Notebook: a nanobody against a DUF6968 domain-containing protein from Nocardia

Target, DUF6968 domain-containing protein (the chain may be one domain of it): MTSIDLNDYGEFGDPIATRELISGETGGPVVVDIGAPRPHPAGWVCPYRITGIGSEPITRGVPGVDSMQALQDAVLIVGDVLASTGHPVTFHGGEPGLRRLSDR
Binder, starting nanobody: QVQLVETGGGLVQAGGSLRLSCATSGFTVIPLYMGWYRQAPGKERELVASIAYNGLTLYADSVKGRFTISRDNAKNTISLEMNSLKPDDTAVYYCNIDDGTSNDNDNWGQGTQVTVSS

The two are predicted to dock like this:
């Protein structure tokens, strides 16, 4: 194998943080999970997972120079990703309550 | 729609240098990763270099120390500076964007040919 993939973070594992949202399309759950940051050749990678929007979970790794940066950025990126999907979601009947990198 | 246009390829002698550019437009999300891939005849496409939205870079072992990826957000371009080129670097080079909204990488450019002669 000659390629390096930031999305090759191994198993997602137990999430370290979770937000449960409600789909405005189906009324069912949309779950955002943050996985534990872990070492990676590029430094650190913090995975996120979004379940309930499509037929399979969306999973991706967010890189950082250390575990703190990877974690902070994963939480922000997941907010942007949710907004970009165009899938309506609510949290306790209101906004999803996730900050976004684009808000800065 | 996302538009990707690669330029800068060509024929160069071993030990020479080239600079590839990828003009990007049409995306509405913050690209999570942007990168360069290459494909030689009869081989699978492979990652050469990537740069994350926060500036972190990742290189294939075969190009470390010789290639440099960079990004110019004001011009919406990414570049690959290739030094100390070897015949094994001969390939079509593609740029790609991963926006984090799906499990696939559908944002491909048309590619630019790099040929390194001995």

Every structure and every outcome below is computed; no affinity has been measured. Residues are numbered sequentially along each chain, so binder numbers may differ from antibody schemes. "The parent" means the best design so far, and each candidate is compared with it.

The site on the target combines a strand running from I58 to G64, a helix presenting Q69, D73, I77, D80, V81 and S84, and loops around I4, L6 and A42. Y48 and L101 lie at its margins. It is largely greasy, with charge at R60, D73 and D80. In the starting model, binder CDR1 places L32 on I77 and Y33 against L6 and P63. In CDR2, Y53 reaches D73, I77 and L101, while L58 sits on I4, L6 and A42. In CDR3, D98 forms a salt bridge with R60, and N103 hydrogen-bonds to the strand.

1. The first candidate carries N103S, in CDR3. In terms of binding the target, N103S presumably makes the binder inferior to the parent, which stays as it is. N103 uses its side chain to hydrogen-bond the backbone of target P57 and T59, and its own backbone bonds to R60. With S103 the model settles on no trustworthy placement, so the contacts cannot say why the shorter polar side chain fares worse here.

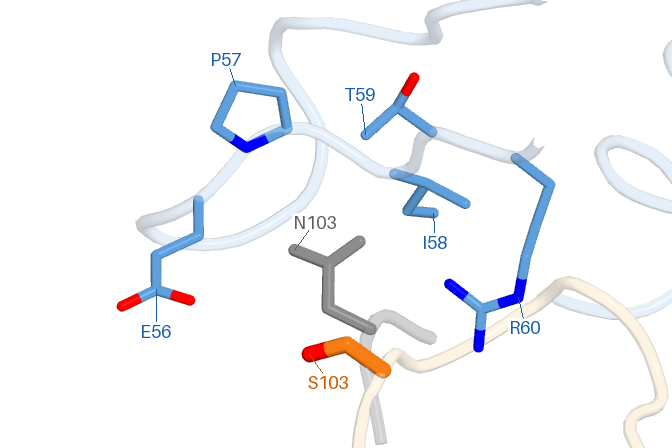
Close-up of N103S, with the old side chain in gray, the new one in orange and target residues E56, P57, I58, T59 and R60 in blue. The close-ups each come from a single predicted structure, whose polar contacts are dashed; the text goes by what most predictions agree on, which may be fewer bonds.

2. The next candidate carries Y53N, in CDR2. Our model suggests that Y53N strongly hinders recognition of the target, and the parent is kept. Y53 lies over target D73, I77 and L101 and hydrogen-bonds to D73. N53 has no reliably modelled position, so its contacts cannot be read. A likely reason for the drop is that asparagine, though polar, lacks the aromatic ring that covers the greasy residues.

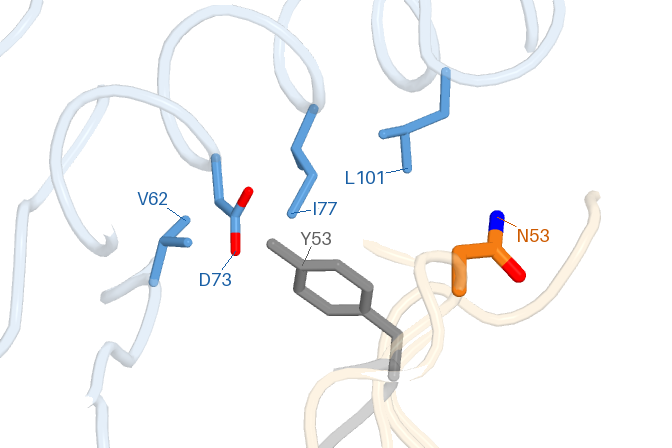
Close-up of Y53N, with target residues V62, D73, I77 and L101.

3. This candidate carries L58I, at the end of CDR2. Consider L58I, which is predicted to improve binding; it becomes the new parent. Both L58 and I58 rest on target I4, L6 and A42, so the direct contacts do not explain the gain. Elsewhere, binder L47 now also meets L6, D98 gains a hydrogen bond to N7, and T101 touches T85. Isoleucine keeps the greasy character while changing the shape, which may let the neighbors settle better.

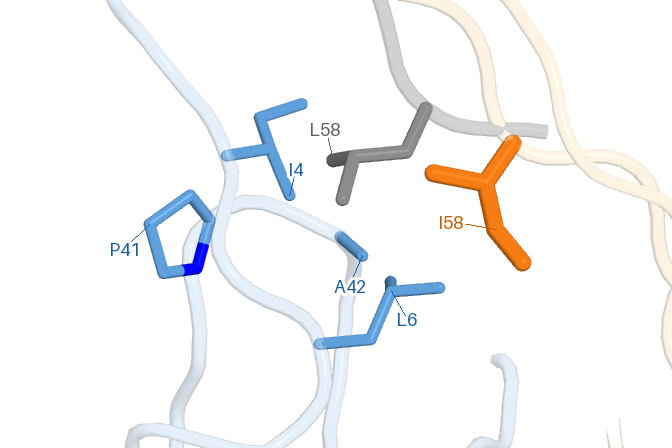
Close-up of L58I, with target residues I4, L6, P41 and A42.

4. This candidate carries N103S again, now on the parent containing I58. In terms of binding the target, N103S presumably makes the binder inferior to the parent, which is retained. This time S103 is placed, but it only grazes target P57 and R60, and the hydrogen bonds made by N103 to P57, T59 and R60 are gone. Binder N54 also loses its hydrogen bond to D73. The loss of polar contacts plausibly accounts for the weaker prediction.

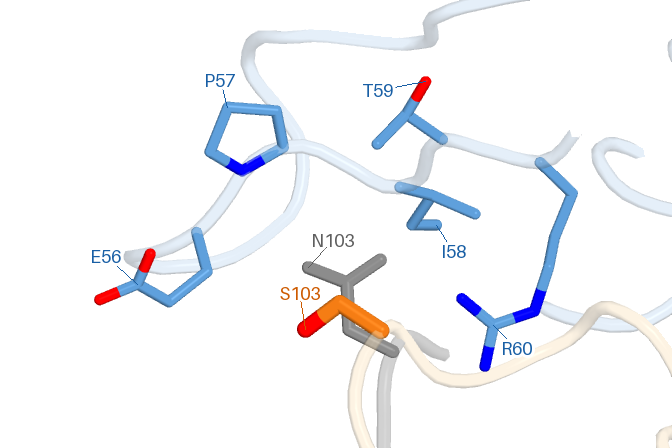
Close-up of N103S on the parent with I58, with target residues E56, P57, I58, T59 and R60.

5. This candidate carries Y33W, in CDR1. Our model suggests that Y33W enhances recognition of the target, and it is carried forward with L58I. Y33 touches L6 and P63 and hydrogen-bonds to the backbone of G61. W33 gives up that bond but covers A42 as well as L6 and P63. Around it, Y53 gains contact with P63, including a hydrogen bond to its backbone, and N54 exchanges its bond to D73 for one to Q69. V29 and T101 lose their contacts with S84 and T85. The larger aromatic surface probably suits this greasy patch.

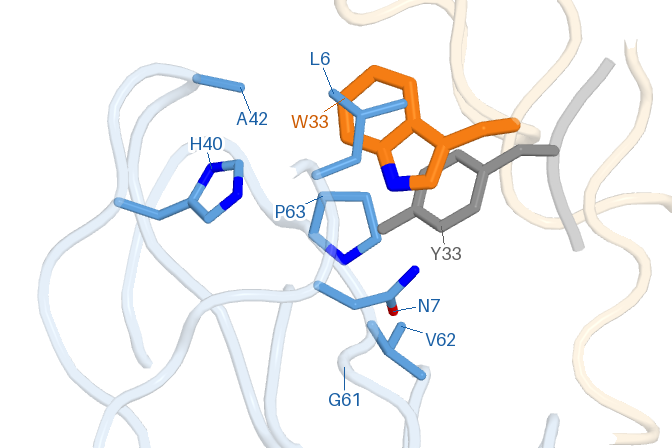
Close-up of Y33W, with target residues L6, N7, H40, A42, G61, V62 and P63.

6. This candidate carries S102K, in CDR3. Consider S102K, which is predicted to leave binding about where it was; the parent does not change. S102 makes only light contact with target I58 and R60, and K102 does the same, while neighboring T101 picks up V81. The side chain at 102 probably contributes little, so even a long, positively charged one is tolerated.

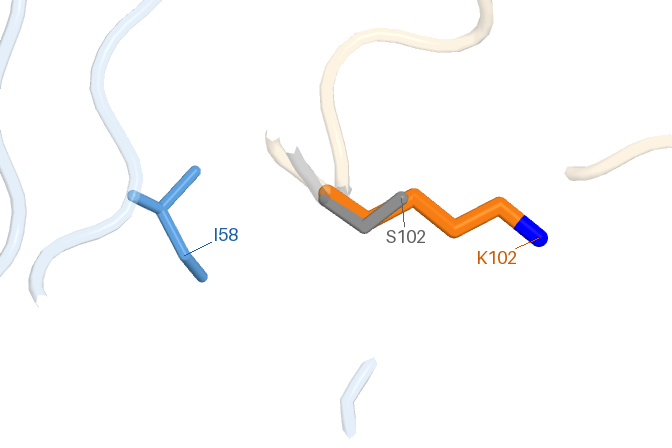
Close-up of S102K, with target residue I58.

7. This candidate carries G100Y, in CDR3. In terms of binding the target, G100Y presumably makes the binder inferior to the parent, which stays in place. The backbone hydrogen bond from position 100 to target Y48 survives, and Y100 adds contacts with I77, D80 and V81. In exchange, binder L32 loses I77, I30 loses L101, and N54 loses its hydrogen bond to Q69. The bulky ring likely crowds out contacts that glycine leaves room for.

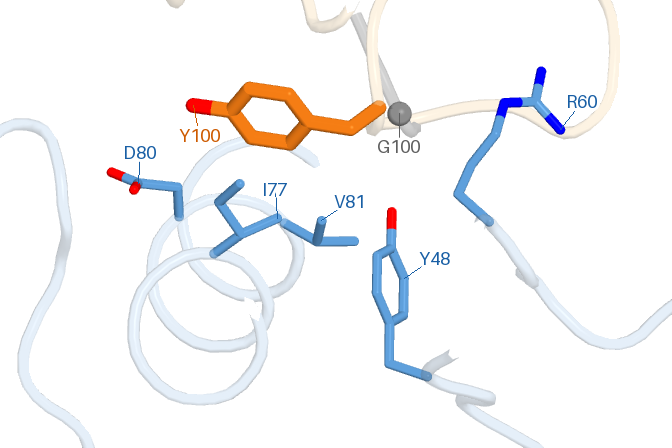
Close-up of G100Y, with target residues Y48, R60, I77, D80 and V81.

8. This candidate carries W33V, in CDR1. Our model suggests that W33V hinders recognition of the target, so W33 remains in the parent. V33 still meets L6 and P63 and adds N7, but it no longer covers A42. Binder L47 shifts from I4 and L6 to S3 and D5, Y37 gains a hydrogen bond to D5, and Y53 loses V62. Valine is greasy but small, and probably fills too little of the space held by tryptophan.

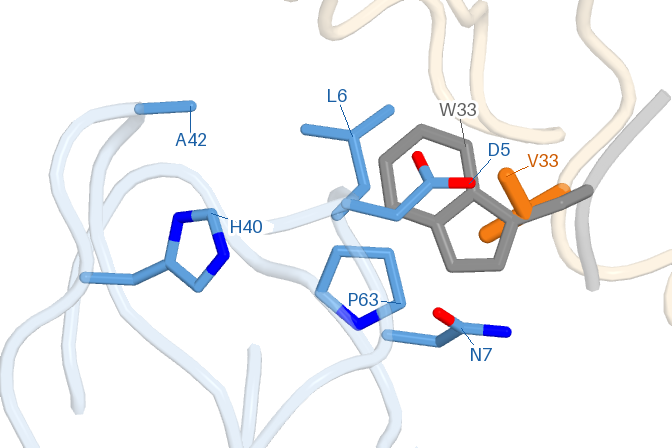
Close-up of W33V, with target residues D5, L6, N7, H40, A42 and P63.

9. This candidate carries D104T, at the end of CDR3. Consider D104T, which is predicted to leave binding about the same; the parent stands. D104 has no lasting contact with the target, and T104 only grazes R60, while I30 loses its contact with L101. A side chain so little engaged probably has little influence, with or without its negative charge.

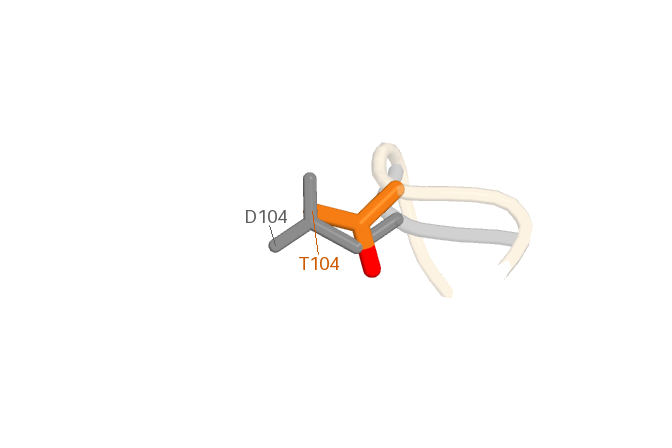
Close-up of D104T, with no target residue close enough to be drawn.

10. This candidate carries Y53P, in CDR2. In terms of binding the target, Y53P presumably makes the binder far inferior to the parent, which is kept. In the parent, Y53 spans V62, P63, D73, I77 and L101 and hydrogen-bonds to D73 and to the backbone of P63. P53 holds none of these. A52 gains P63 and N54 gains contact with Q69, which evidently does not compensate. Proline offers neither an aromatic ring nor a polar side-chain group, a likely reason for the large drop.

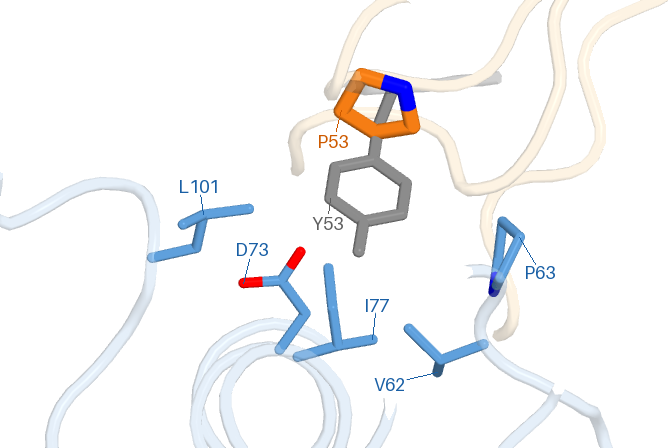
Close-up of Y53P, with target residues V62, P63, D73, I77 and L101.

11. This candidate carries three replacements: T28H + N54T + G100F. Our model suggests that T28H + N54T + G100F strongly hinders recognition of the target, and the parent is unchanged. H28 loses the light touch T28 had on S84. T54 only brushes P63, Q69 and D73, where N54 hydrogen-bonds to Q69 and the backbone of P63. F100 covers I77, D80 and V81, but the backbone bond to Y48 disappears and L32 again loses I77. D99 and T101 gain contacts with R60 and S84. Crowding by F100 may contribute, but the trial cannot divide the blame.

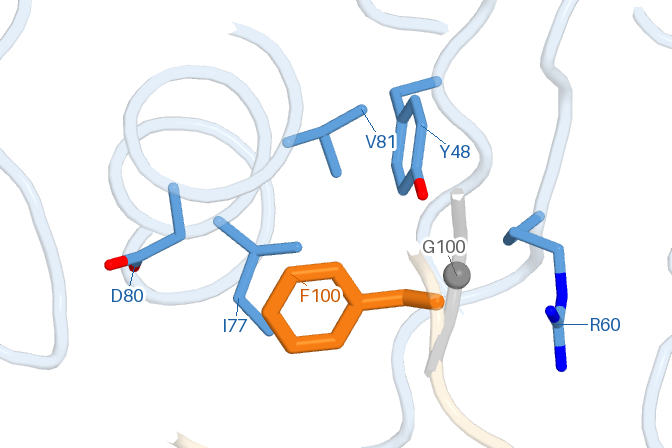
Close-up of G100F from the triple replacement, with target residues Y48, R60, I77, D80 and V81.

12. This candidate carries Y53H, in CDR2. Consider Y53H, which is predicted to leave binding about the same; Y53 stays in the parent. H53 keeps P63, D73 and I77 and the hydrogen bond to D73, but loses V62, L101 and the bond to the backbone of P63. Histidine is also aromatic and polar, which probably explains why it is tolerated where asparagine and proline are not.

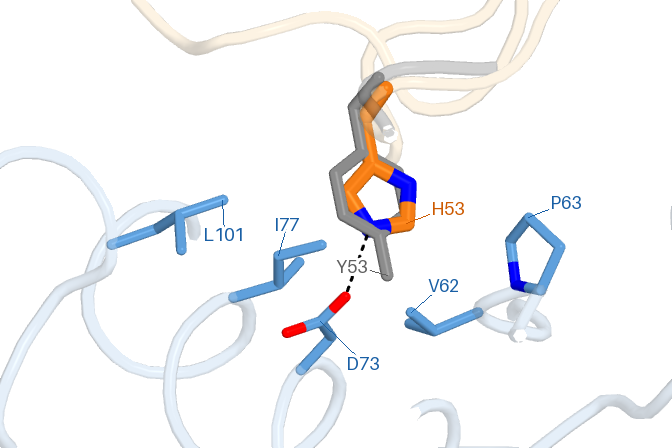
Close-up of Y53H, with target residues V62, P63, D73, I77 and L101.

13. This candidate carries three replacements: W33D + I58W + S102E. In terms of binding the target, W33D + I58W + S102E presumably makes the binder inferior to the parent, which is retained. D33 forms a salt bridge with R60, W58 covers I4, L6, A42 and P63, and E102 has no lasting contact. The whole binder also sits differently on the target, so the contacts cannot be compared one for one, and no single replacement can be blamed.

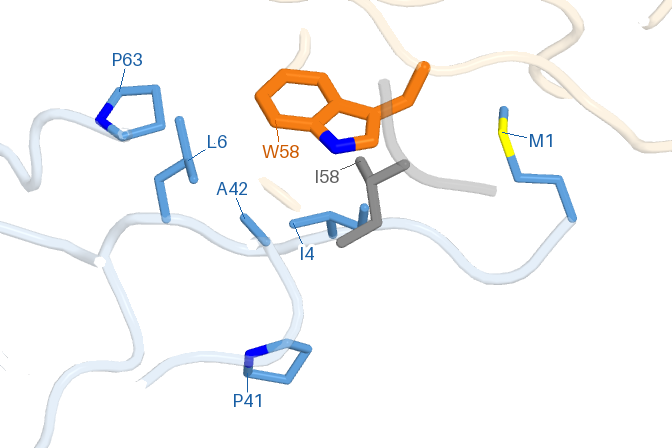
Close-up of I58W from the triple replacement, with target residues M1, I4, L6, P41, A42 and P63.

14. This candidate carries S50K, in CDR2. Our model suggests that S50K strongly hinders recognition of the target, and the parent is kept. S50 touches L6 only lightly, and K50 has no dependable modelled position. A long, charged side chain probably fits poorly beside greasy L6.

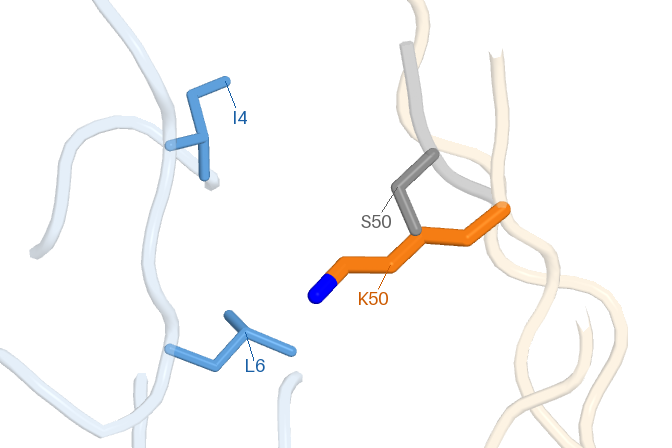
Close-up of S50K, with target residues I4 and L6.

15. This candidate carries three CDR3 replacements: D99L + N103S + D104T. Consider D99L + N103S + D104T, which is predicted to improve binding; all three enter the new parent. S103 here keeps every hydrogen bond of N103: to the backbone of P57 and T59 through its side chain, and to R60 through its own backbone. L99 gives up a faint touch on V81, T104 grazes R60, D98 adds closer contact with R60, and I30 loses L101. D104T alone is neutral on the same previous parent, but D99L has no test of its own and N103S fares worse alone on earlier parents. The source of the gain therefore stays open.

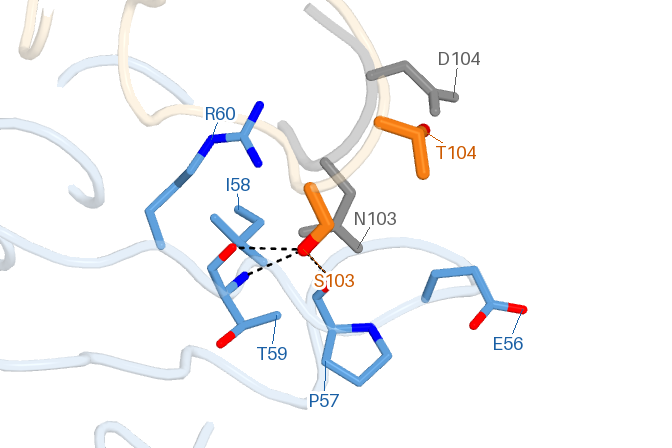
Close-up of N103S and D104T from the triple replacement, with target residues E56, P57, I58, T59 and R60.

16. This candidate carries S50E, in CDR2. In terms of binding the target, S50E presumably makes the binder far inferior to the parent, which does not change. E50 makes more contact with L6 than S50 does, yet L32 loses I77 and N54 loses its hydrogen bond to Q69. Like lysine, glutamate is larger than serine and charged, probably a poor match for this greasy spot.

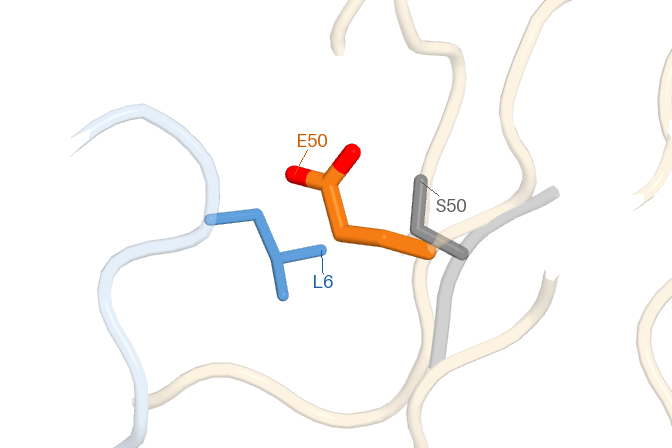
Close-up of S50E, with target residue L6.

17. This candidate carries Y59R, just after CDR2's I58. Our model suggests that Y59R does not noticeably affect recognition of the target, and Y59 stays. Both side chains only graze I4, so the position probably lies at the edge of the interface, where size and charge matter little.

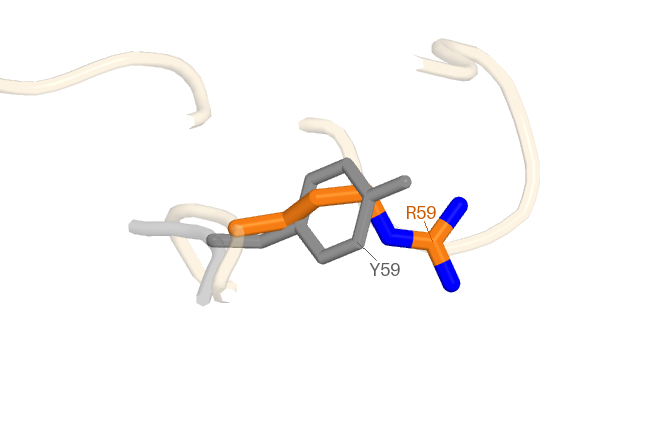
Close-up of Y59R, with no target residue close enough to be drawn.

The best design overall is the candidate of paragraph 15, which carries Y33W + L58I + D99L + N103S + D104T relative to the start and is predicted to bind far better than it.

Final binder: QVQLVETGGGLVQAGGSLRLSCATSGFTVIPLWMGWYRQAPGKERELVASIAYNGLTIYADSVKGRFTISRDNAKNTISLEMNSLKPDDTAVYYCNIDLGTSSTNDNWGQGTQVTVSS

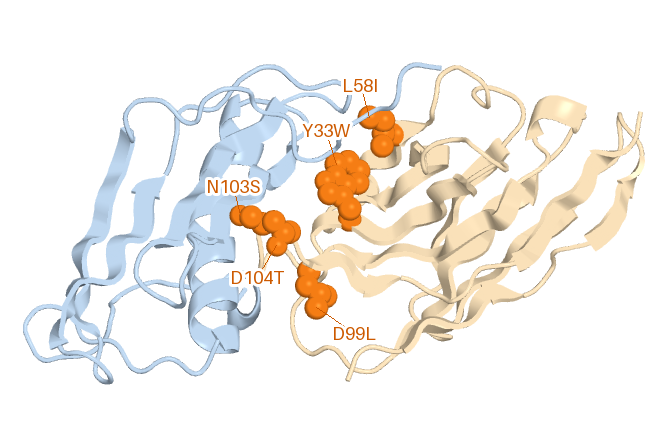
The whole final complex, with the target in pale blue, the binder in pale orange and the side chains that differ from the start as orange spheres.

What this target wants from a binder, as far as the predictions go, is a greasy surface with a few well-placed polar groups. At 33 they favor a large aromatic: tryptophan over L6, A42 and P63 does better than tyrosine or valine. At 53 they favor an aromatic ring that can also hydrogen-bond to D73; tyrosine and histidine score alike, while asparagine and proline are strongly disfavored. At 58, isoleucine is preferred to leucine against I4 and L6, and tryptophan there is tested only in a group that fares worse.

Small residues matter too. Serine at 50 is best left alone, since either charge tried there is predicted to be very costly. Glycine at 100 looks worth keeping: tyrosine is worse, and phenylalanine appears only in a group that does badly. Position 103 needs its hydrogen bonds to the strand at P57 and T59, and serine seems able to supply them only in the right surroundings.

Some contacts persist in the final model without ever being varied: D98 paired with R60, L32 on I77, L47 on I4 and L6, and L56 on P63 and G64. Keeping them is the cautious choice. Positions 59, 102 and 104 tolerate the single replacements tried, which makes them the freer places to adjust other properties.